Client: The target is an allophanate hydrolase C-terminal domain-containing protein from bacteria, possibly just one domain of it.

Target sequence: MTYQEILLAVCGAHLSGMALNHQLTGLGAELRETTTTAADYQLYALNDLAPPRPGLQRVAEGTGHAIEVEIWALSPAAFGAFVAAIPVPMAIGMNRLIDGRWVKGFVAEPIALGQAEDISRSGGWRGYCAALTHSNGEMK

Starting nanobody, numbered sequentially: QVQLVESGGGLVQPRGSLRLSCAASGFTSEIHYMSWYRQAPGKEREMVSTILISNGETNYSDSVKGRFTISRDNAKNTVYLHMNSLKPEDTAVYYCNAGARHTYPWGQGTQVTVSS

Predicted starting complex, target first:
Amino acid sequence: MTYQEILLAVCGAHLSGMALNHQLTGLGAELRETTTTAADYQLYALNDLAPPRPGLQRVAEGTGHAIEVEIWALSPAAFGAFVAAIPVPMAIGMNRLIDGRWVKGFVAEPIALGQAEDISRSGGWRGYCAALTHSNGEMK
Amino acid sequence: QVQLVESGGGLVQPRGSLRLSCAASGFTSEIHYMSWYRQAPGKEREMVSTILISNGETNYSDSVKGRFTISRDNAKNTVYLHMNSLKPEDTAVYYCNAGARHTYPWGQGTQVTVSS
């Protein structure tokens, strides 16, 4: 690799083993680490989307949760292609990690969050989805 | 809207070659990358190859590197998968996919069968 890579934090359908991870691996993305955000986030379920995915929102210090993320590396061209295809209400902003780093990462537009279920207590999308499977697919 | 139509599948002998085509129509200026995927019976759909529209950068799964080549013809909004040295393990339905603005359209698939 002779290009500078761009790091991207994902917290939902793009996590390894999840429904949209192939959109990262198909662009040549490589997993670098699994970690959490700082405890400054809320996570919401956007179950109206296909596939369902979370919305991540940064909130006031001391009022949030640490949310599981994976950090993926992409070429600049792959990052551009990935971001250009992102649908509403998702966006790329900055995610603060537990260790203090700021990394490009998913955030949700606030308009999508007003009716969405707060799932922050799950600690992440992987844990939330596992709980749904355990309950025979019933919404919690 | 972007619509994708695959063609070129068929029955081929081991070590043979085949070329698949994926023609894009509709709002094709919104396409940022195009990919081939395949799904064998009883298996999950897997990525085969991707080409970026902006600079032609390509990616291949390890299982096809050196045997398959993705290319595109911008004038015809068409992507090709050139498959060489085919193996029975390459038997699958091959799907075209694109990353377009706000959508990720899929084609209907084309069957490739490699028989001995």

Consultant: All structures and binding effects here are computed by a model, not measured.

Client: What does p.Glu57Tyr do in the nanobody's CDR2?

Consultant: The mutant ranks far lower than the starting design. Glu57 hydrogen-bonds to Ser75 in a target loop, while tyrosine leaves the model unsure how the proteins meet. A bulky ring may be a poor substitute for that carboxylate.

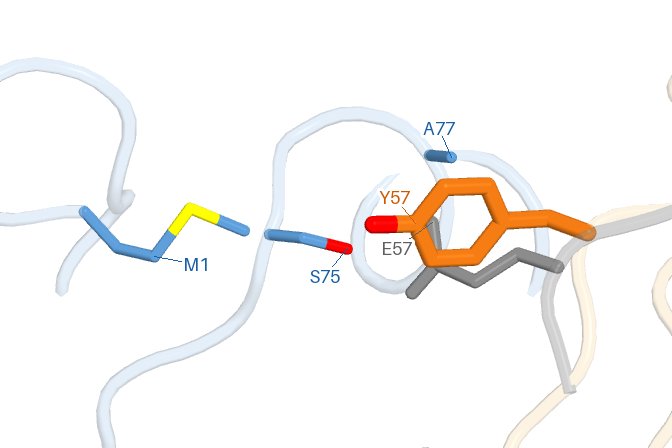
p.Glu57Tyr near target Ser75 and Ala77, with the old side chain gray, the new orange and target residues blue. Each close-up shows one of several predicted models, with close polar atoms joined by dashes; some don't hold up in repeat predictions, and the text doesn't count them.

Client: And p.Ala100Ile, in CDR3?

Consultant: It is a poorer predicted binder. Ala100 grazes target Ala85, but isoleucine finds no consistent partner, and nanobody Tyr104 loses its packing and backbone hydrogen bond with Ala85. The added bulk may displace the loop.

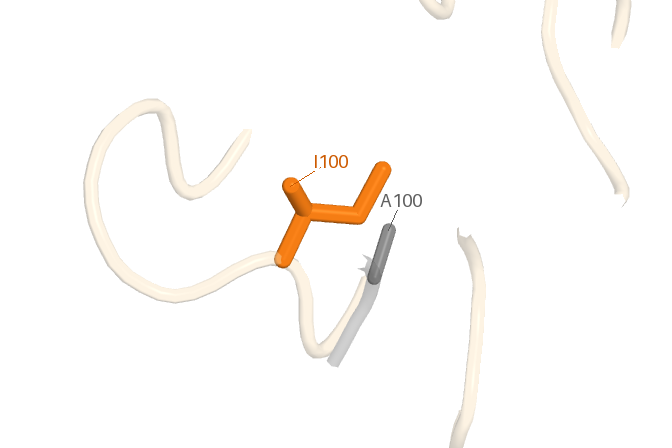
p.Ala100Ile, with no target residue close enough to draw.

Client: How does p.Leu52Phe fare in CDR2?

Consultant: It is far inferior by the score. Leu52 rests against Ala77 and Ala78 on a target helix; with phenylalanine, no reliable arrangement emerges. The ring is perhaps too large for that spot.

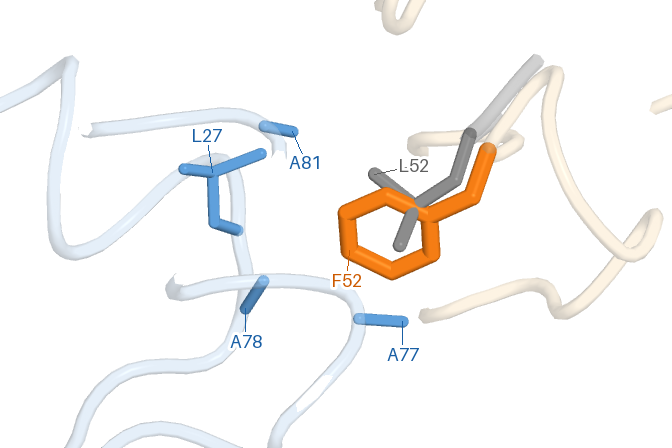
p.Leu52Phe beside target Leu27, Ala77, Ala78 and Ala81.

Client: What about p.Tyr104Glu in CDR3?

Consultant: This mutant ranks higher and becomes the incumbent. Tyrosine lies against target Gln23 and Ala85 and hydrogen-bonds to the Ala85 backbone. Glutamate instead packs and hydrogen-bonds with both His22 and Gln23, polar side chains that plausibly suit a carboxylate. Nanobody Tyr37 loses one hydrogen bond to His22, while His32 and His102 gain contact with target Ala85 and Val88, respectively.

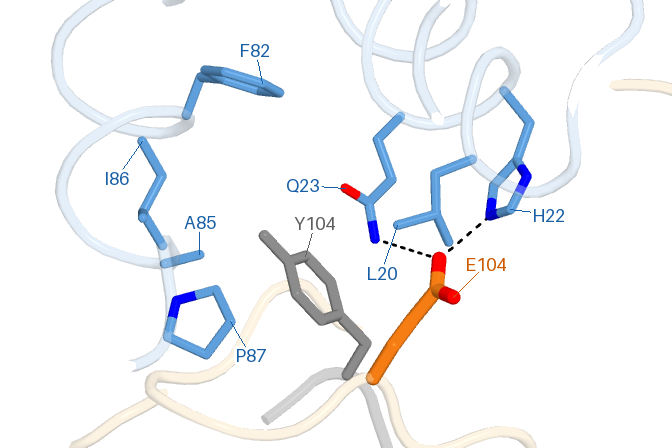
p.Tyr104Glu among target residues including His22, Gln23 and Ala85.

Client: Suppose p.His32Arg in CDR1 comes with p.Asn59Ser in CDR2?

Consultant: The pair ranks far below the incumbent. His32 covers target Ala81, Ala84 and Ala85, and Asn59 skims the stretch from Thr25 to Gly28; the mutant has no dependable placement. Arginine's charge may suit the alanines badly, but either substitution could be responsible.

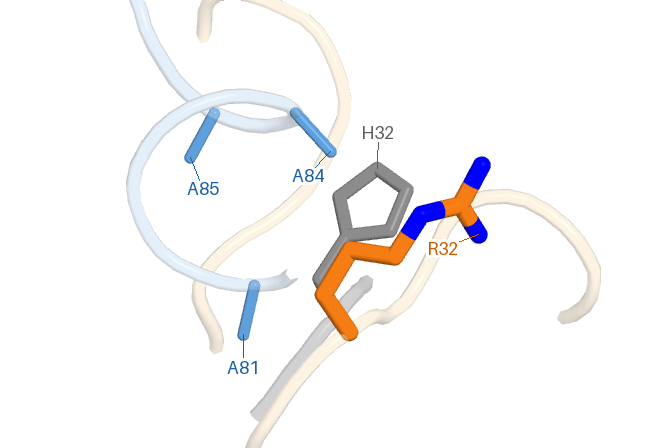
p.His32Arg beside target Ala81, Ala84 and Ala85.

Client: And p.Thr50Leu in CDR2 with p.His102Tyr in CDR3?

Consultant: Together they make a much poorer predicted binder. Thr50 sits against target Gly26 and hydrogen-bonds to its backbone, while His102 touches Val88. The mutant's binding mode is uncertain. Leucine lacks threonine's hydroxyl, though its effect cannot be separated from the tyrosine's.

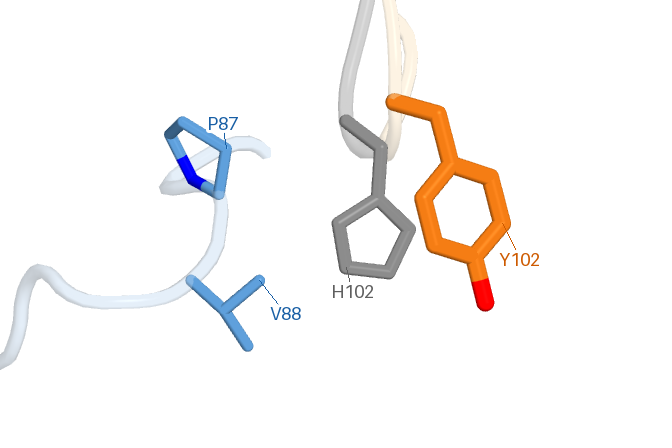
p.His102Tyr near target Pro87 and Val88.

Client: What happens with p.Leu52Ile?

Consultant: It is superior by the score, so Ile52 joins Glu104 in the incumbent. Leucine by now contacts only target Ala77, whereas isoleucine reaches Leu27, Ala77 and Ala78. Branching nearer the backbone seems to fit this hydrophobic patch better without adding volume.

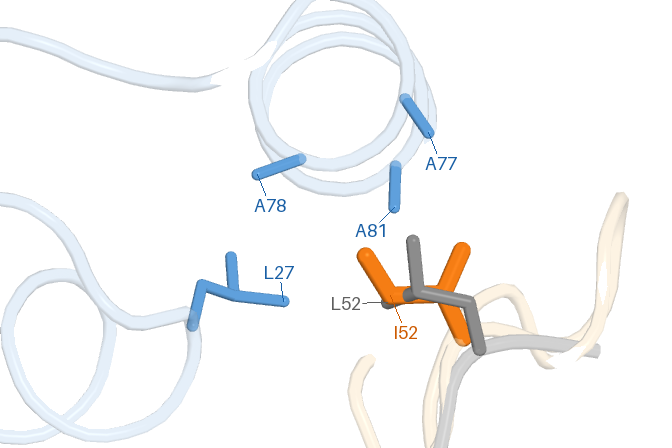
p.Leu52Ile beside target Leu27, Ala77, Ala78 and Ala81.

Client: How about p.Ala100Gly?

Consultant: That ranks lower. Glycine only brushes target Ala84 and Ala85, much as alanine brushes Ala85. However, nanobody Glu104 loses its hydrogen bond and packing with target His22, although Tyr37 regains a bond there. Glycine may leave CDR3 too flexible.

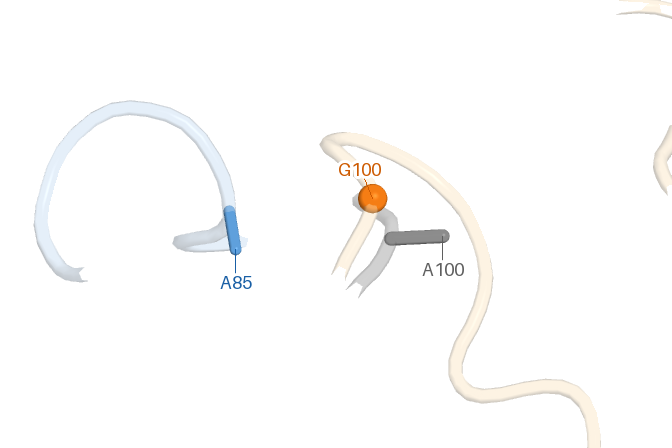
p.Ala100Gly near target Ala85.

Client: Does p.Asn55Ala in CDR2 matter?

Consultant: The score is essentially unchanged, and the incumbent stays. Either residue makes only glancing contact with target Ala77, suggesting a peripheral position. Nanobody Asn59 loses a hydrogen bond to the target's Gly26 backbone at no evident cost.

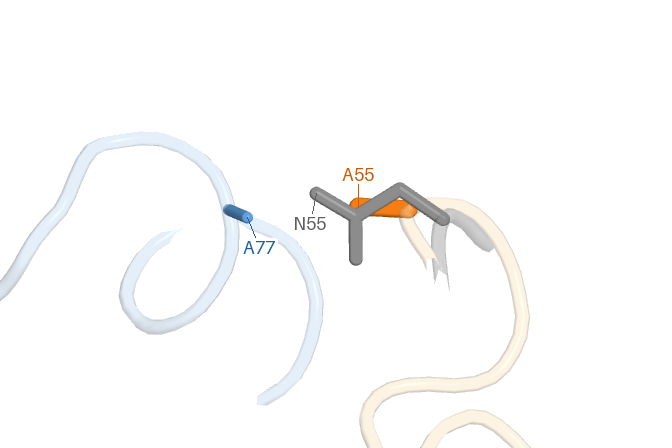
p.Asn55Ala near target Ala77.

Client: What comes of p.Gly99Arg in CDR3?

Consultant: The mutant is inferior by the score. Glycine hardly reaches target Ala85, whereas arginine packs against Gln23 and Ala85 and hydrogen-bonds to the latter's backbone. Nanobody Tyr33 also gains a bond to the Gln23 backbone, while Asn59 loses its bond to Gly26. These contacts don't explain the decline; the loop may need glycine's backbone freedom.

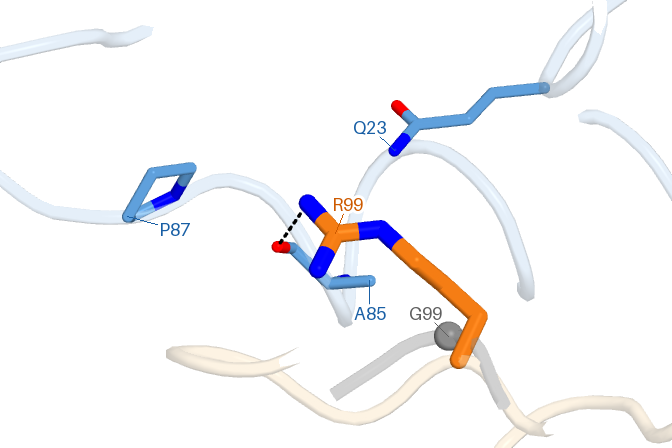
p.Gly99Arg near target Gln23, Ala85 and Pro87.

Client: And p.Thr50Ile?

Consultant: It ranks far lower. Isoleucine touches target Leu27 as well as Gly26, but gives up threonine's hydrogen bond to the Gly26 backbone, and nanobody Asn59 loses its own. Covering a polar backbone group with hydrocarbon is probably costly, which would also fit the mutant containing Leu50.

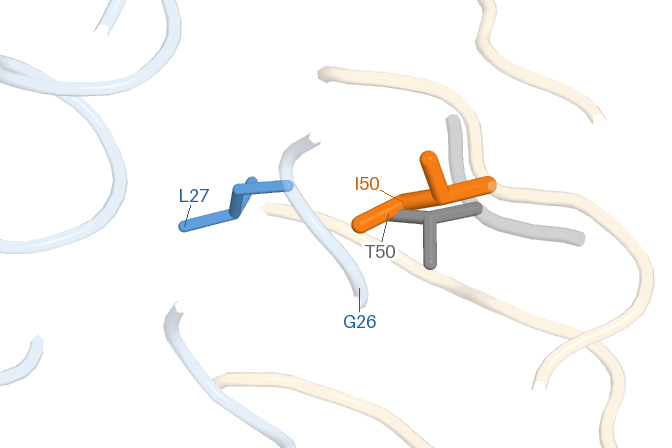
p.Thr50Ile beside target Gly26 and Leu27.

Client: Where does p.Ile52Ser land?

Consultant: Far below the incumbent in the ranking. Isoleucine bridges target Leu27, Ala77 and Ala78, and with serine the model cannot settle on a complex. A small polar residue presumably leaves that patch uncovered.

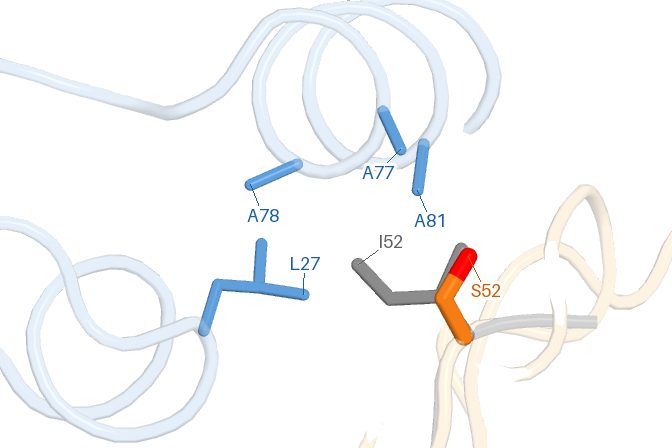
p.Ile52Ser, laid onto the earlier design's pose, near target Leu27, Ala77, Ala78 and Ala81.

Client: What about p.His32Tyr with p.Tyr33Trp, both in CDR1?

Consultant: This is a better predicted binder, and both substitutions enter the incumbent. Tyr32 keeps histidine's contacts with target Ala81, Ala84 and Ala85, though not its hydrogen bond to the Ala84 backbone. Trp33 retains tyrosine's contacts with Leu27 and Ala81 and adds Gln23 and Ala85. Nanobody Asn59 loses its bond to Gly26. Broader aromatic coverage of the two target helices may help, but neither substitution can be credited alone.

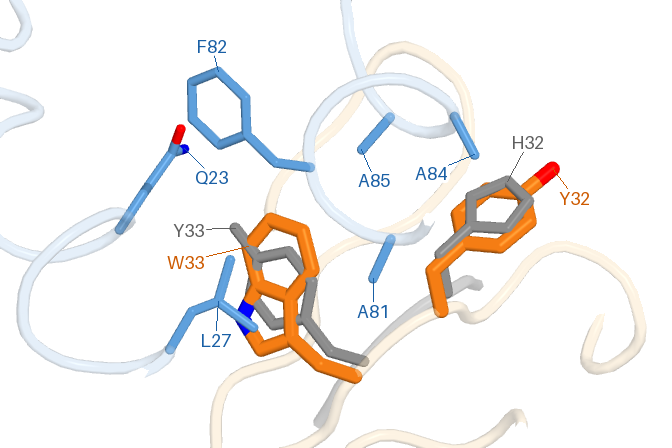
p.His32Tyr and p.Tyr33Trp with target Gln23, Leu27, Ala81, Phe82, Ala84 and Ala85.

Client: How does p.Gly99Ser compare?

Consultant: It ranks lower. Serine adds only a faint touch of target Gln23 to glycine's faint touch of Ala85. Nanobody Trp33 gains target Phe82, but Glu104 loses its hydrogen bond and packing with Gln23. Even a small side chain here may disturb CDR3.

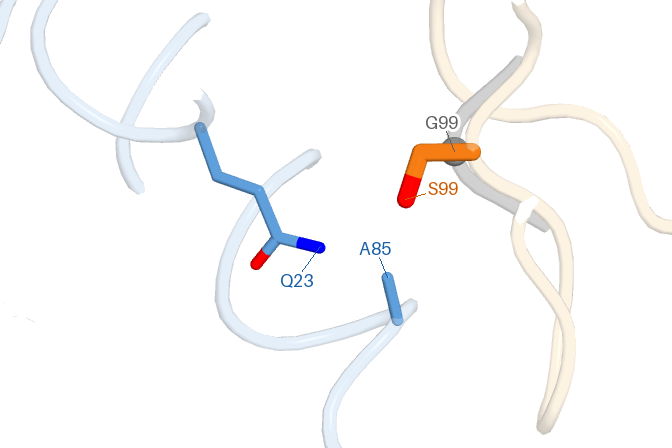
p.Gly99Ser near target Gln23 and Ala85.

Client: And p.Ile52Thr?

Consultant: The result is a poorer predicted binder. Threonine merely grazes target Leu27, giving up isoleucine's packing there and on Ala77 and Ala78, although nanobody Asn59 recovers its bond to Gly26. Branching alone seems insufficient without enough hydrophobic bulk.

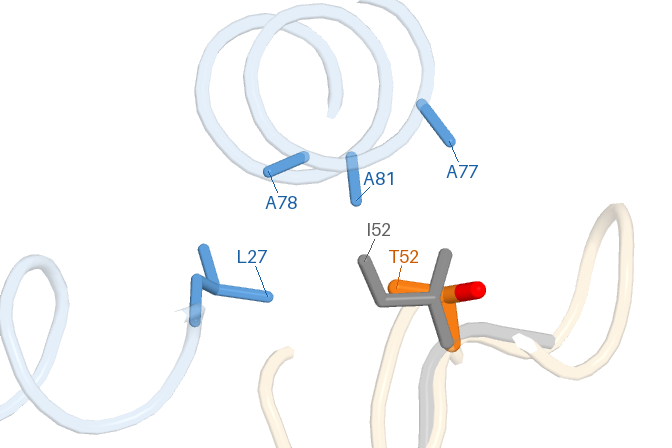
p.Ile52Thr near target Leu27, Ala77, Ala78 and Ala81.

Client: What if p.Asn59His accompanies p.Gly99Phe?

Consultant: The combination is far inferior by the score. His59 keeps asparagine's contact with target Gly28 and adds packing and a backbone hydrogen bond with Leu27. Phe99 presses against Gln23 and Ala85, where glycine barely reaches Ala85, and nanobody Trp33 gains Phe82. However, nanobody His102 loses its packing with target Pro87, and Glu104 with Gln23. CDR3 may be distorted, but the blame cannot be apportioned.

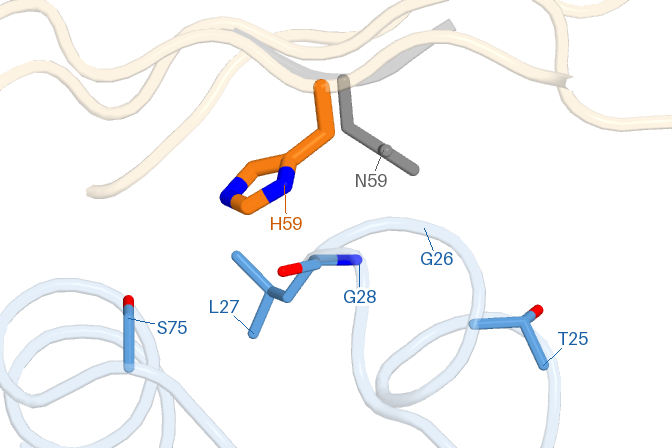
p.Asn59His near target Thr25, Gly26, Leu27, Gly28 and Ser75.

Client: What does p.Ala100Ser do?

Consultant: It ranks about level with the incumbent, which is retained. Serine, like alanine, just skims target Ala85. Given the isoleucine and glycine results, this position appears to prefer a small side chain to a large one or none.

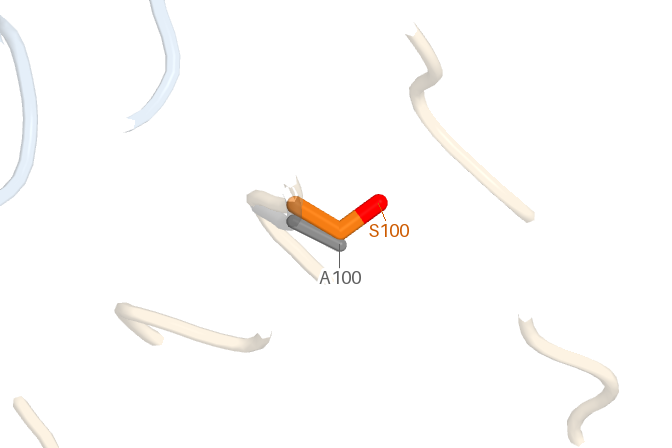
p.Ala100Ser, with no target residue close enough to draw.

Client: And p.Asn59Glu with p.Gly99Ser?

Consultant: They rank far lower. Asn59 rests against target Gly28 and Gly99 lies near Ala85, but the mutant yields no trustworthy complex. Ser99 alone costs less, so glutamate probably adds to the penalty, perhaps by bringing charge close to the target's backbone carbonyls.

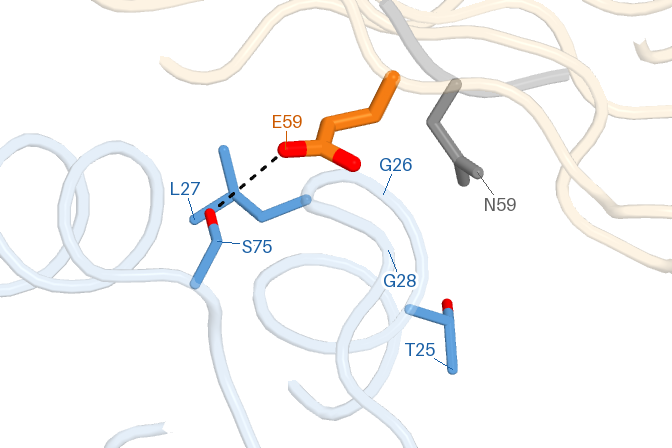
p.Asn59Glu near target Thr25, Gly26, Leu27, Gly28 and Ser75.

Client: Which design is best overall?

Consultant: The one carrying p.His32Tyr, p.Tyr33Trp, p.Leu52Ile and p.Tyr104Glu. It ranks far above the start, with a confidently predicted interface.

Final nanobody: QVQLVESGGGLVQPRGSLRLSCAASGFTSEIYWMSWYRQAPGKEREMVSTIIISNGETNYSDSVKGRFTISRDNAKNTVYLHMNSLKPEDTAVYYCNAGARHTEPWGQGTQVTVSS

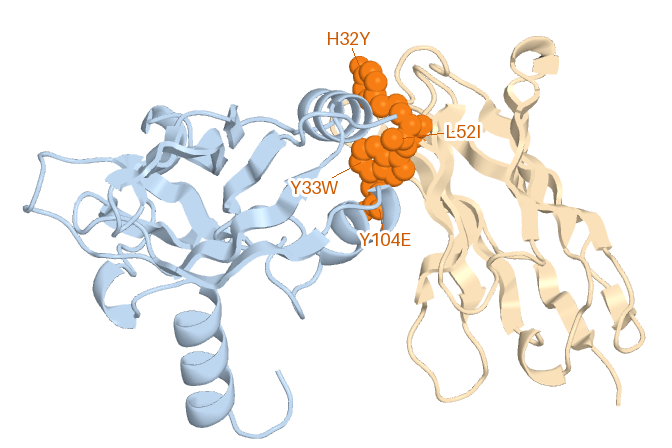
The final complex, with the target pale blue, the nanobody pale orange and the changed side chains as orange spheres.

Client: What does this target want from a binder?

Consultant: The predictions favor hydrophobic coverage of the target's alanine-rich helix and Leu27, with polar partners around it. On the nanobody, that means the aromatic pair Tyr32 and Trp33 over target Ala81 and Ala85, and Ile52 against Leu27, Ala77 and Ala78. They favor hydrogen bonds from Glu104 to target His22 and Gln23, from Thr50 to the Gly26 backbone, and from Glu57 to Ser75. Framework Tyr37 and Met47 also meet target His22 and Gly26, though neither is varied.

They further favor keeping Gly99, with alanine or serine at 100, while position 55 tolerates alanine. Asn59 and His102 are the cautious choices, since they change only in double mutants. The predictions argue against a ring at 57, phenylalanine or a small polar residue at 52, losing the hydroxyl at 50, and adding a side chain at 99, even one that makes more contacts.